The starting design is a helical minibinder of 75 residues that rests against a MutT-like protein, mainly through its third and fourth helices.

Target sequence: MLLYMSQPQEATSPPLHSVSVAGVVVREDGRLLAIRRADNGTWELPGGVLELDETPETGVAREVWEETGIRVEVDELTGVYKNTTRGIVALVFRCKPSGGVERTSSESTAVSWLTPDEVSERMAEVYAIRLLDALDGAGPHVRSHDGKHLIPAG

Starting binder: DDEEDEALVELIEYAFQNPDEYSEAELKEVMELAKDNVRAMHLLFNFYYYYKRNAKTESEQTAARLLKAFLKRFI

In silico complex, binder last:
Amino acid sequence: MLLYMSQPQEATSPPLHSVSVAGVVVREDGRLLAIRRADNGTWELPGGVLELDETPETGVAREVWEETGIRVEVDELTGVYKNTTRGIVALVFRCKPSGGVERTSSESTAVSWLTPDEVSERMAEVYAIRLLDALDGAGPHVRSHDGKHLIPAG
Amino acid sequence: DDEEDEALVELIEYAFQNPDEYSEAELKEVMELAKDNVRAMHLLFNFYYYYKRNAKTESEQTAARLLKAFLKRFI
Repeated sequence: MLLYMSQPQEATSPPLHSVSVAGVVVREDGRLLAIRRADNGTWELPGGVLELDETPETGVAREVWEETGIRVEVDELTGVYKNTTRGIVALVFRCKPSGGVERTSSESTAVSWLTPDEVSERMAEVYAIRLLDALDGAGPHVRSHDGKHLIPAG
Repeated sequence: DDEEDEALVELIEYAFQNPDEYSEAELKEVMELAKDNVRAMHLLFNFYYYYKRNAKTESEQTAARLLKAFLKRFI
């Protein structure tokens, strides 16, 4: 294959699902790494699009580093979250910090370590639940949502 | 429906195949039209993958940056 991403089949009939990765970075004191978006002020966990030529674990570490300046050891998958409105399947991993110094990016105004209570208070439920799921030892969790509300398991 | 989906897909394809013809604000408006449509959202992921690896011009680099920021909202 000479032109991987320019194949006609990929341009005209793309897959129906998209994949993202995110990291729940748990510090020894139980605080969780979060970023605050510059564009709307909401808090969220570090993450992004899973690149085609990386493993999910490598993608998590890369996104956490790019967005926060924190290096991590990626532990285990703690949840899978499908956004049914947008066809996005998020793979979320618990991580622990292993180095680096917090820094913002052009897309964020803050990088902070929040308590679980602060996560519950500051993040939308469908995103906050991902961080809380990583702490309960009962994973991995599988959940669906429509971007605003969790969808009960059928 | 299929006809609305095809029109949206064609708009997104044209805009992100020709990013030099659009301002940042216009590209953001096009992306907002996609946000509640699975097929359109997936197309934006594909353009992100393409430009992340292949962007050369300033407008293509801007498109990659805008796509990344937009997609991040829903991850």

The binder's F45, Y48, Y49 and L71 gather around target V49, while its D36, V38, M41 and F74 surround target R86. Binder lysines pair with nearby target glutamates, and the terminal I75 lies against target S20 and G48. All structures and effects described here are predicted by computation, and none has been checked by experiment.

The first step, A69S, replaces an alanine in helix 4 that grazes target R37 and E107. Predicted binding is essentially unchanged. The serine hydrogen-bonds to E107 without evident benefit, and the starting design remains the running best.

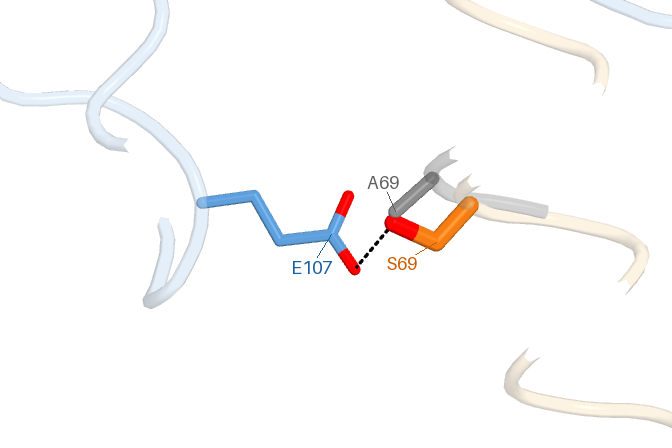
A69S beside target E107, with the old side chain gray, the new one orange and the target's residues blue. Dashes in these pictures mark polar contacts in a single prediction; the discussion ignores those that don't recur across predictions.

D36Y replaces a loop aspartate that touches target T85 and forms a salt bridge with target R86. Predicted affinity holds level, and the edit is dropped. Tyrosine retains only the T85 contact, suggesting that the bridge is dispensable.

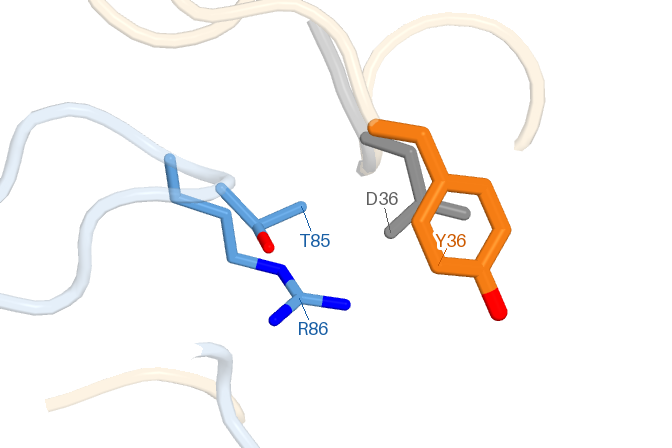
D36Y with target T85 and R86.

In M41S+R53Y+R65H, the methionine lies against target R86, R53 has no lasting partner, and R65 brushes target E107. Predicted affinity falls, and the edits are discarded. The binder can no longer be placed reliably, so contacts cannot identify the cause.

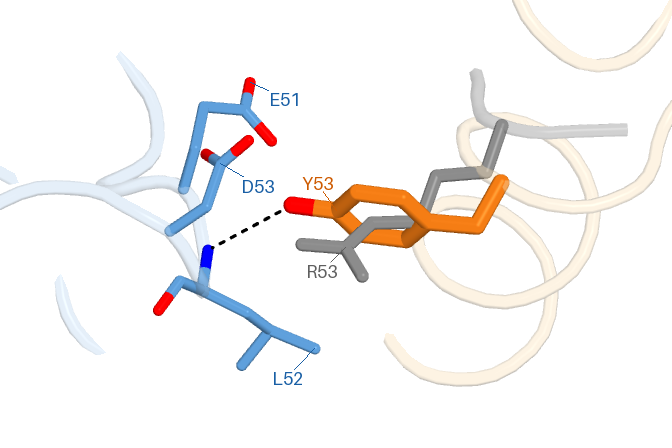
R53Y with target E51, L52 and D53.

M41W+F45Q+K72L alters the same methionine, a phenylalanine resting on target S18, V49 and I88, and a lysine paired with target E44. The combination is expected to reduce affinity sharply and is rejected. No dependable pose emerges; lost aromatic packing, lost charge and added bulk are all possible causes.

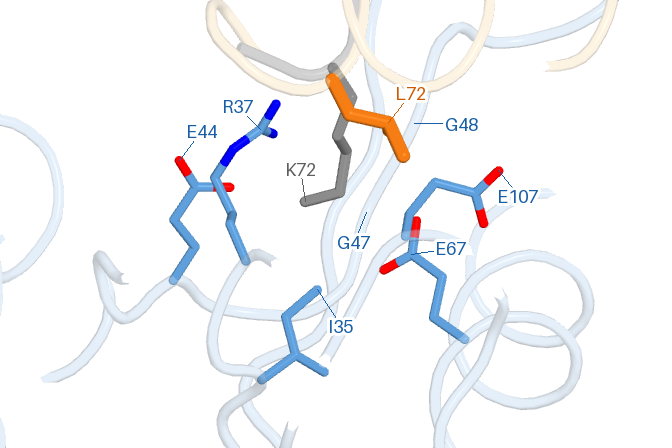
K72L amid target R37, E44, G47 and E67.

L71K+I75L changes the leucine against target V49 and the isoleucine against target S20 and G48. Predicted binding is greatly reduced, and neither edit is kept. Placing a charge beside valine may be costly, though the pose is too uncertain to tell.

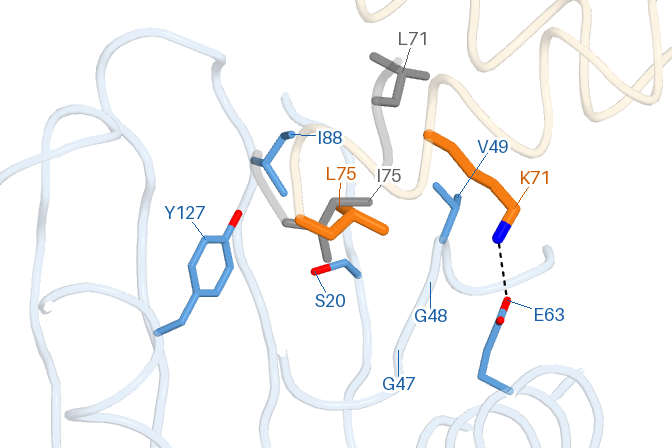
L71K and I75L with target S20, G48, V49 and I88.

D36N+N46P replaces the aspartate paired with target R86 and a helix 3 asparagine that skims target M5 and E10. Predicted affinity hardly moves, so the starting design stays. N36 hydrogen-bonds to R86 and binder H42 engages target L16 through S18, but binder V38, M41 and Y48 lose contacts, perhaps cancelling the gains.

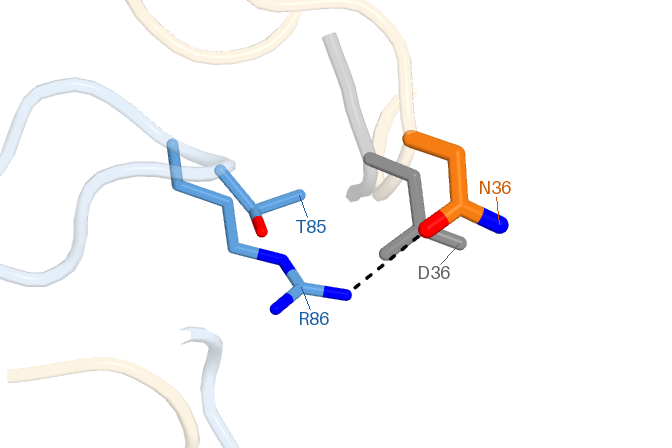
D36N with target T85 and R86.

V38A trims a helix 3 valine that touches target R86 and G87. Predicted affinity rises, making this the running best. The binder shifts: A38 still meets R86 and forms a backbone hydrogen bond with target T85, while binder K72 trades target E44 for E63. The smaller side chain probably lets the backbones approach more closely.

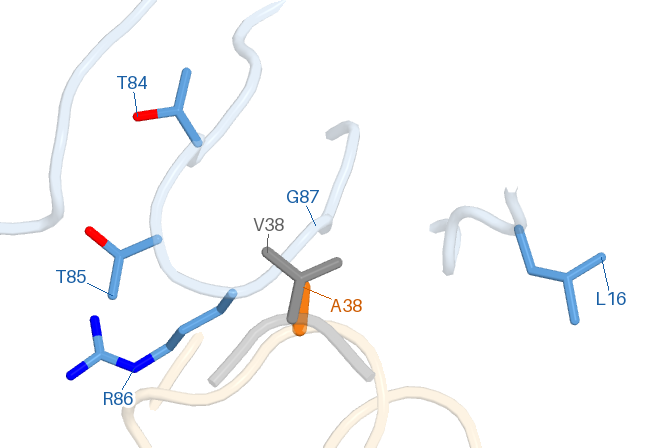
V38A with target T85, R86 and G87.

M41F+L43Y+Y49W enlarges the methionine on target R86, a leucine without a regular partner, and a tyrosine that touches target V49 and L52 and hydrogen-bonds to the L50 backbone. Predicted affinity falls steeply, and the set is dropped. F41 still meets R86 and W49 spreads over target V49 through L52, but the L50 bond is gone. The shifted binder also loses its backbone bond to target T85 and the contact of F45 with target I88, possibly because of the added bulk.

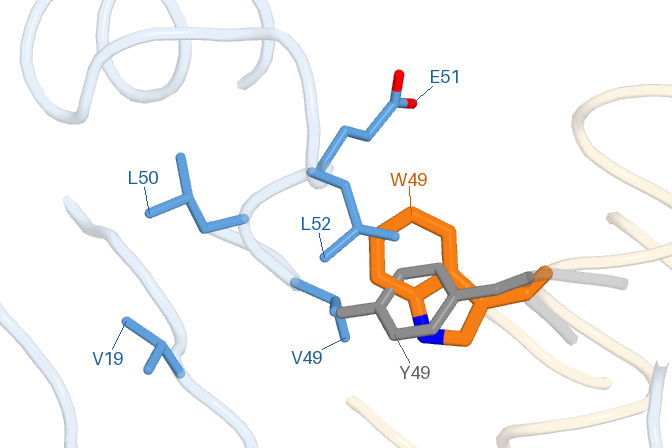
Y49W with target V49, L50, E51 and L52.

D36E+K68R conserves the charges of the aspartate bridging to target R86 and of a lysine just reaching target E66. Predicted binding is about the same, and the running best stands. E36 preserves its bridge, and R68 pairs with target E63, E66 and E107. Such pairs may do little more than repay the cost of displacing water.

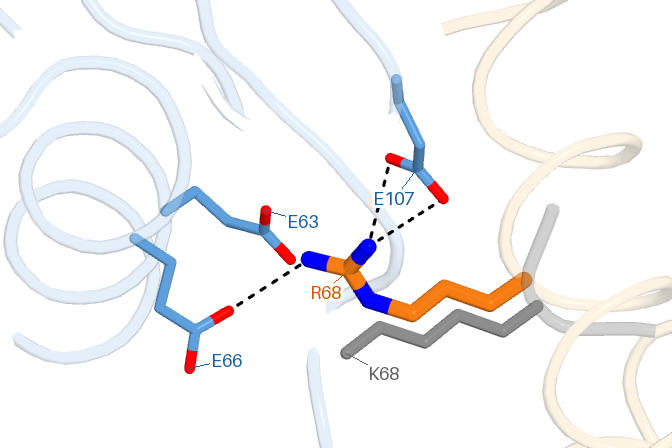
K68R with target E63, E66 and E107.

E10Q+Y49E combines a helix 1 position lacking stable target contact with the tyrosine lying along target V49, L50 and L52. The pair is expected to enhance affinity and is carried forward. E49 sits beside the like-charged target E51, which hardly explains the gain. Elsewhere, however, binder R53 bridges to target D53 and binder H42 bonds to the backbone of target H17. These contacts may be responsible, although E10Q could also contribute.

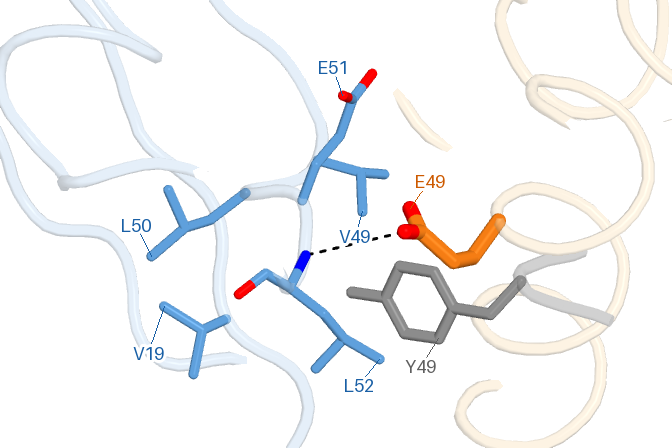
Y49E with target V49, L50, E51 and L52.

E49Y+I75L reverts the glutamate beside target E51 and changes the isoleucine on target S20, G48 and I88. Predicted binding is reduced, so E49 and I75 stay. Tyrosine recovers its bond to target L50 and leucine maintains the terminal contacts, but binder H42 loses its bond to target H17. That loss may matter, though neither edit can be blamed alone.

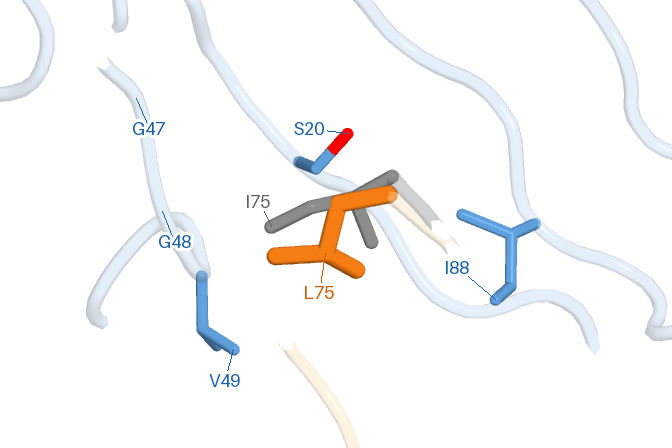
I75L with target S20, G48, V49 and I88.

N46Q lengthens an asparagine that has no persistent contact with the target. Predicted affinity stays level, and the edit is set aside. Glutamine likewise finds no partner.

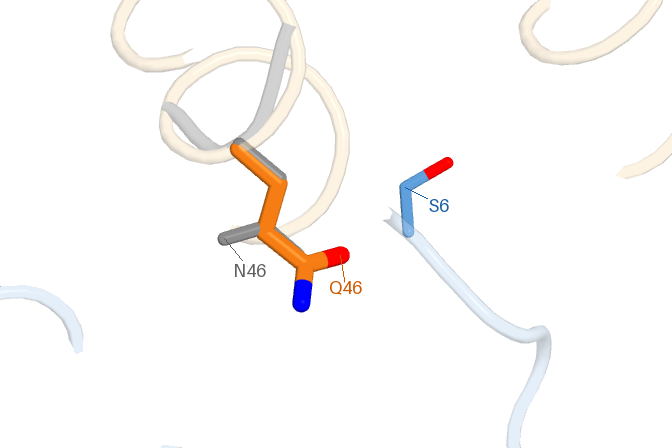
N46Q with target S6.

M41I+N46Q+A69R joins that edit to changes at the methionine on target R86 and the alanine whose backbone bonds to target R37. Predicted binding is improved, and all three enter the running best. I41 reaches target I88 as well as R86. R69 keeps the backbone bond, leans on target D39 and forms a salt bridge with target E107. Since N46Q alone was neutral, the benefit probably comes from the added nonpolar packing, the charge pairing, or both.

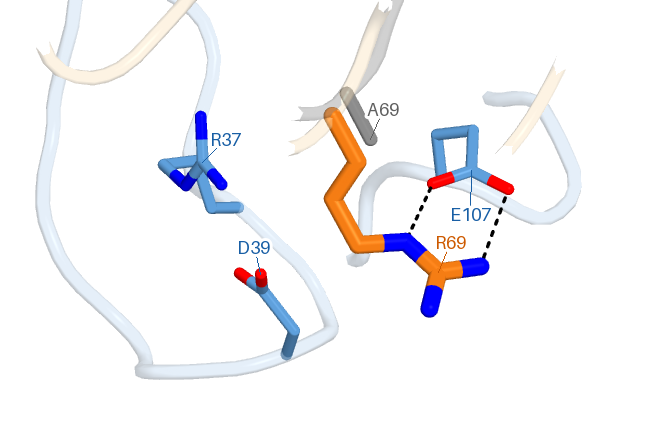
A69R with target R37, D39 and E107.

R53E+R69A replaces the arginines paired with target D53 and E107, respectively. A large fall in predicted affinity follows, and the arginines are retained. The variant loses both bridges and puts E53 near target E51. Exchanging attraction for repulsion on this acidic surface is a likely cause.

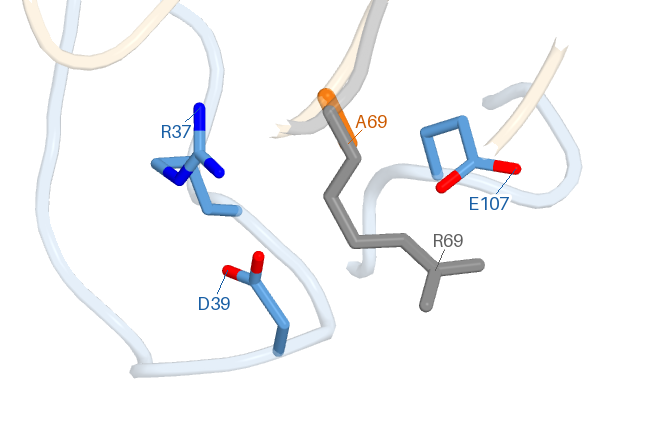
R69A with target R37, D39 and E107.

R65V+F74N changes an arginine resting on target E107 and a phenylalanine against target R86. Predicted binding is much reduced, and the pair is discarded. The binder shifts, V65 loses touch with the target, and N74 makes backbone hydrogen bonds to target E44 and Y127. These apparently cannot compensate for losing the ring, the arginine, or both.

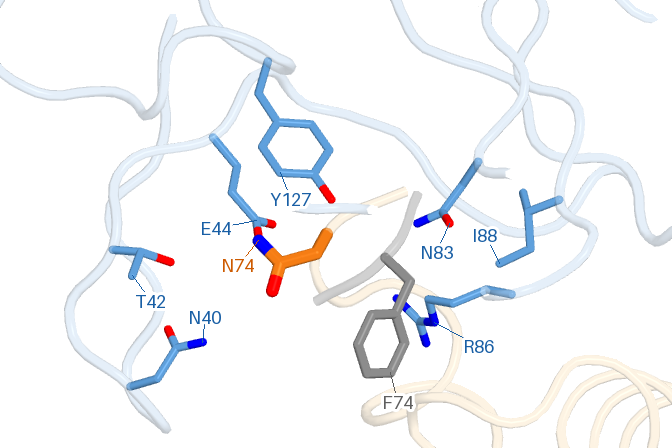
F74N with target E44, R86 and Y127.

R53A+R69T returns to the arginines that bridge to target D53 and E107. Predicted affinity falls, leaving the running best in place. A53 has no partner, while T69 keeps the backbone bond to target R37 and hydrogen-bonds to E107. The loss is milder than with R53E+R69A, perhaps because no repelling charge is introduced and E107 remains engaged.

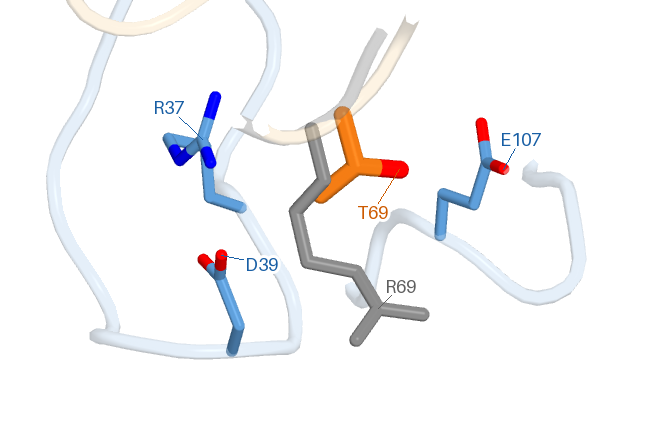
R69T with target R37, D39 and E107.

The best design overall carries E10Q+V38A+M41I+N46Q+Y49E+A69R. Its predicted binding is greatly improved over the start, and its interface is modelled with confidence.

Final binder: DDEEDEALVQLIEYAFQNPDEYSEAELKEVMELAKDNARAIHLLFQFYEYYKRNAKTESEQTAARLLKRFLKRFI

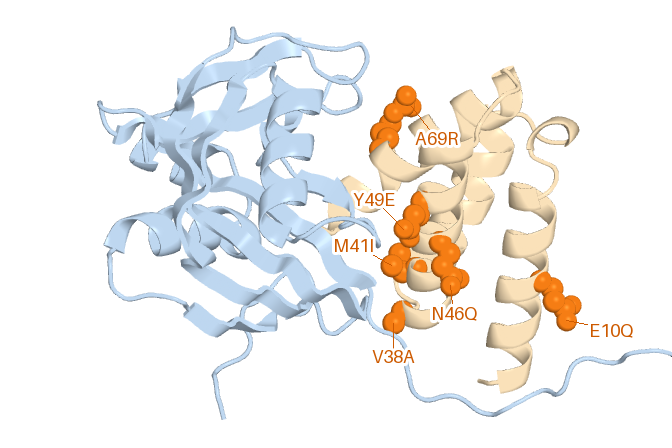
The final complex, with the target pale blue, the binder pale orange and side chains that differ from the start as orange spheres.

The predictions favor a binder that covers target V49, I88 and R86 with closely fitting nonpolar groups: a small alanine at position 38, isoleucine at 41, and the original rings at 45, 48 and 74, with I75 against target S20 and G48. At the edge, binder H42 hydrogen-bonds to target H17 and S18, and binder E49 ends up bonded to the backbone of target L52. Around this patch they favor positive side chains facing target acids, notably R53 opposite D53, R69 opposite E107, and K72 opposite E44 and E67. Further salt bridges from position 68 bring no clear gain, and positions 36 and 46 tolerate variety.

The predictions disfavor removing or reversing those positive charges, crowding helix 3 with larger aromatics, and putting polar residues at 45, 71 or 74. Among the gains, only V38A was isolated; the other gains and all the losses come from combined edits, so they are less certain guides to any single position.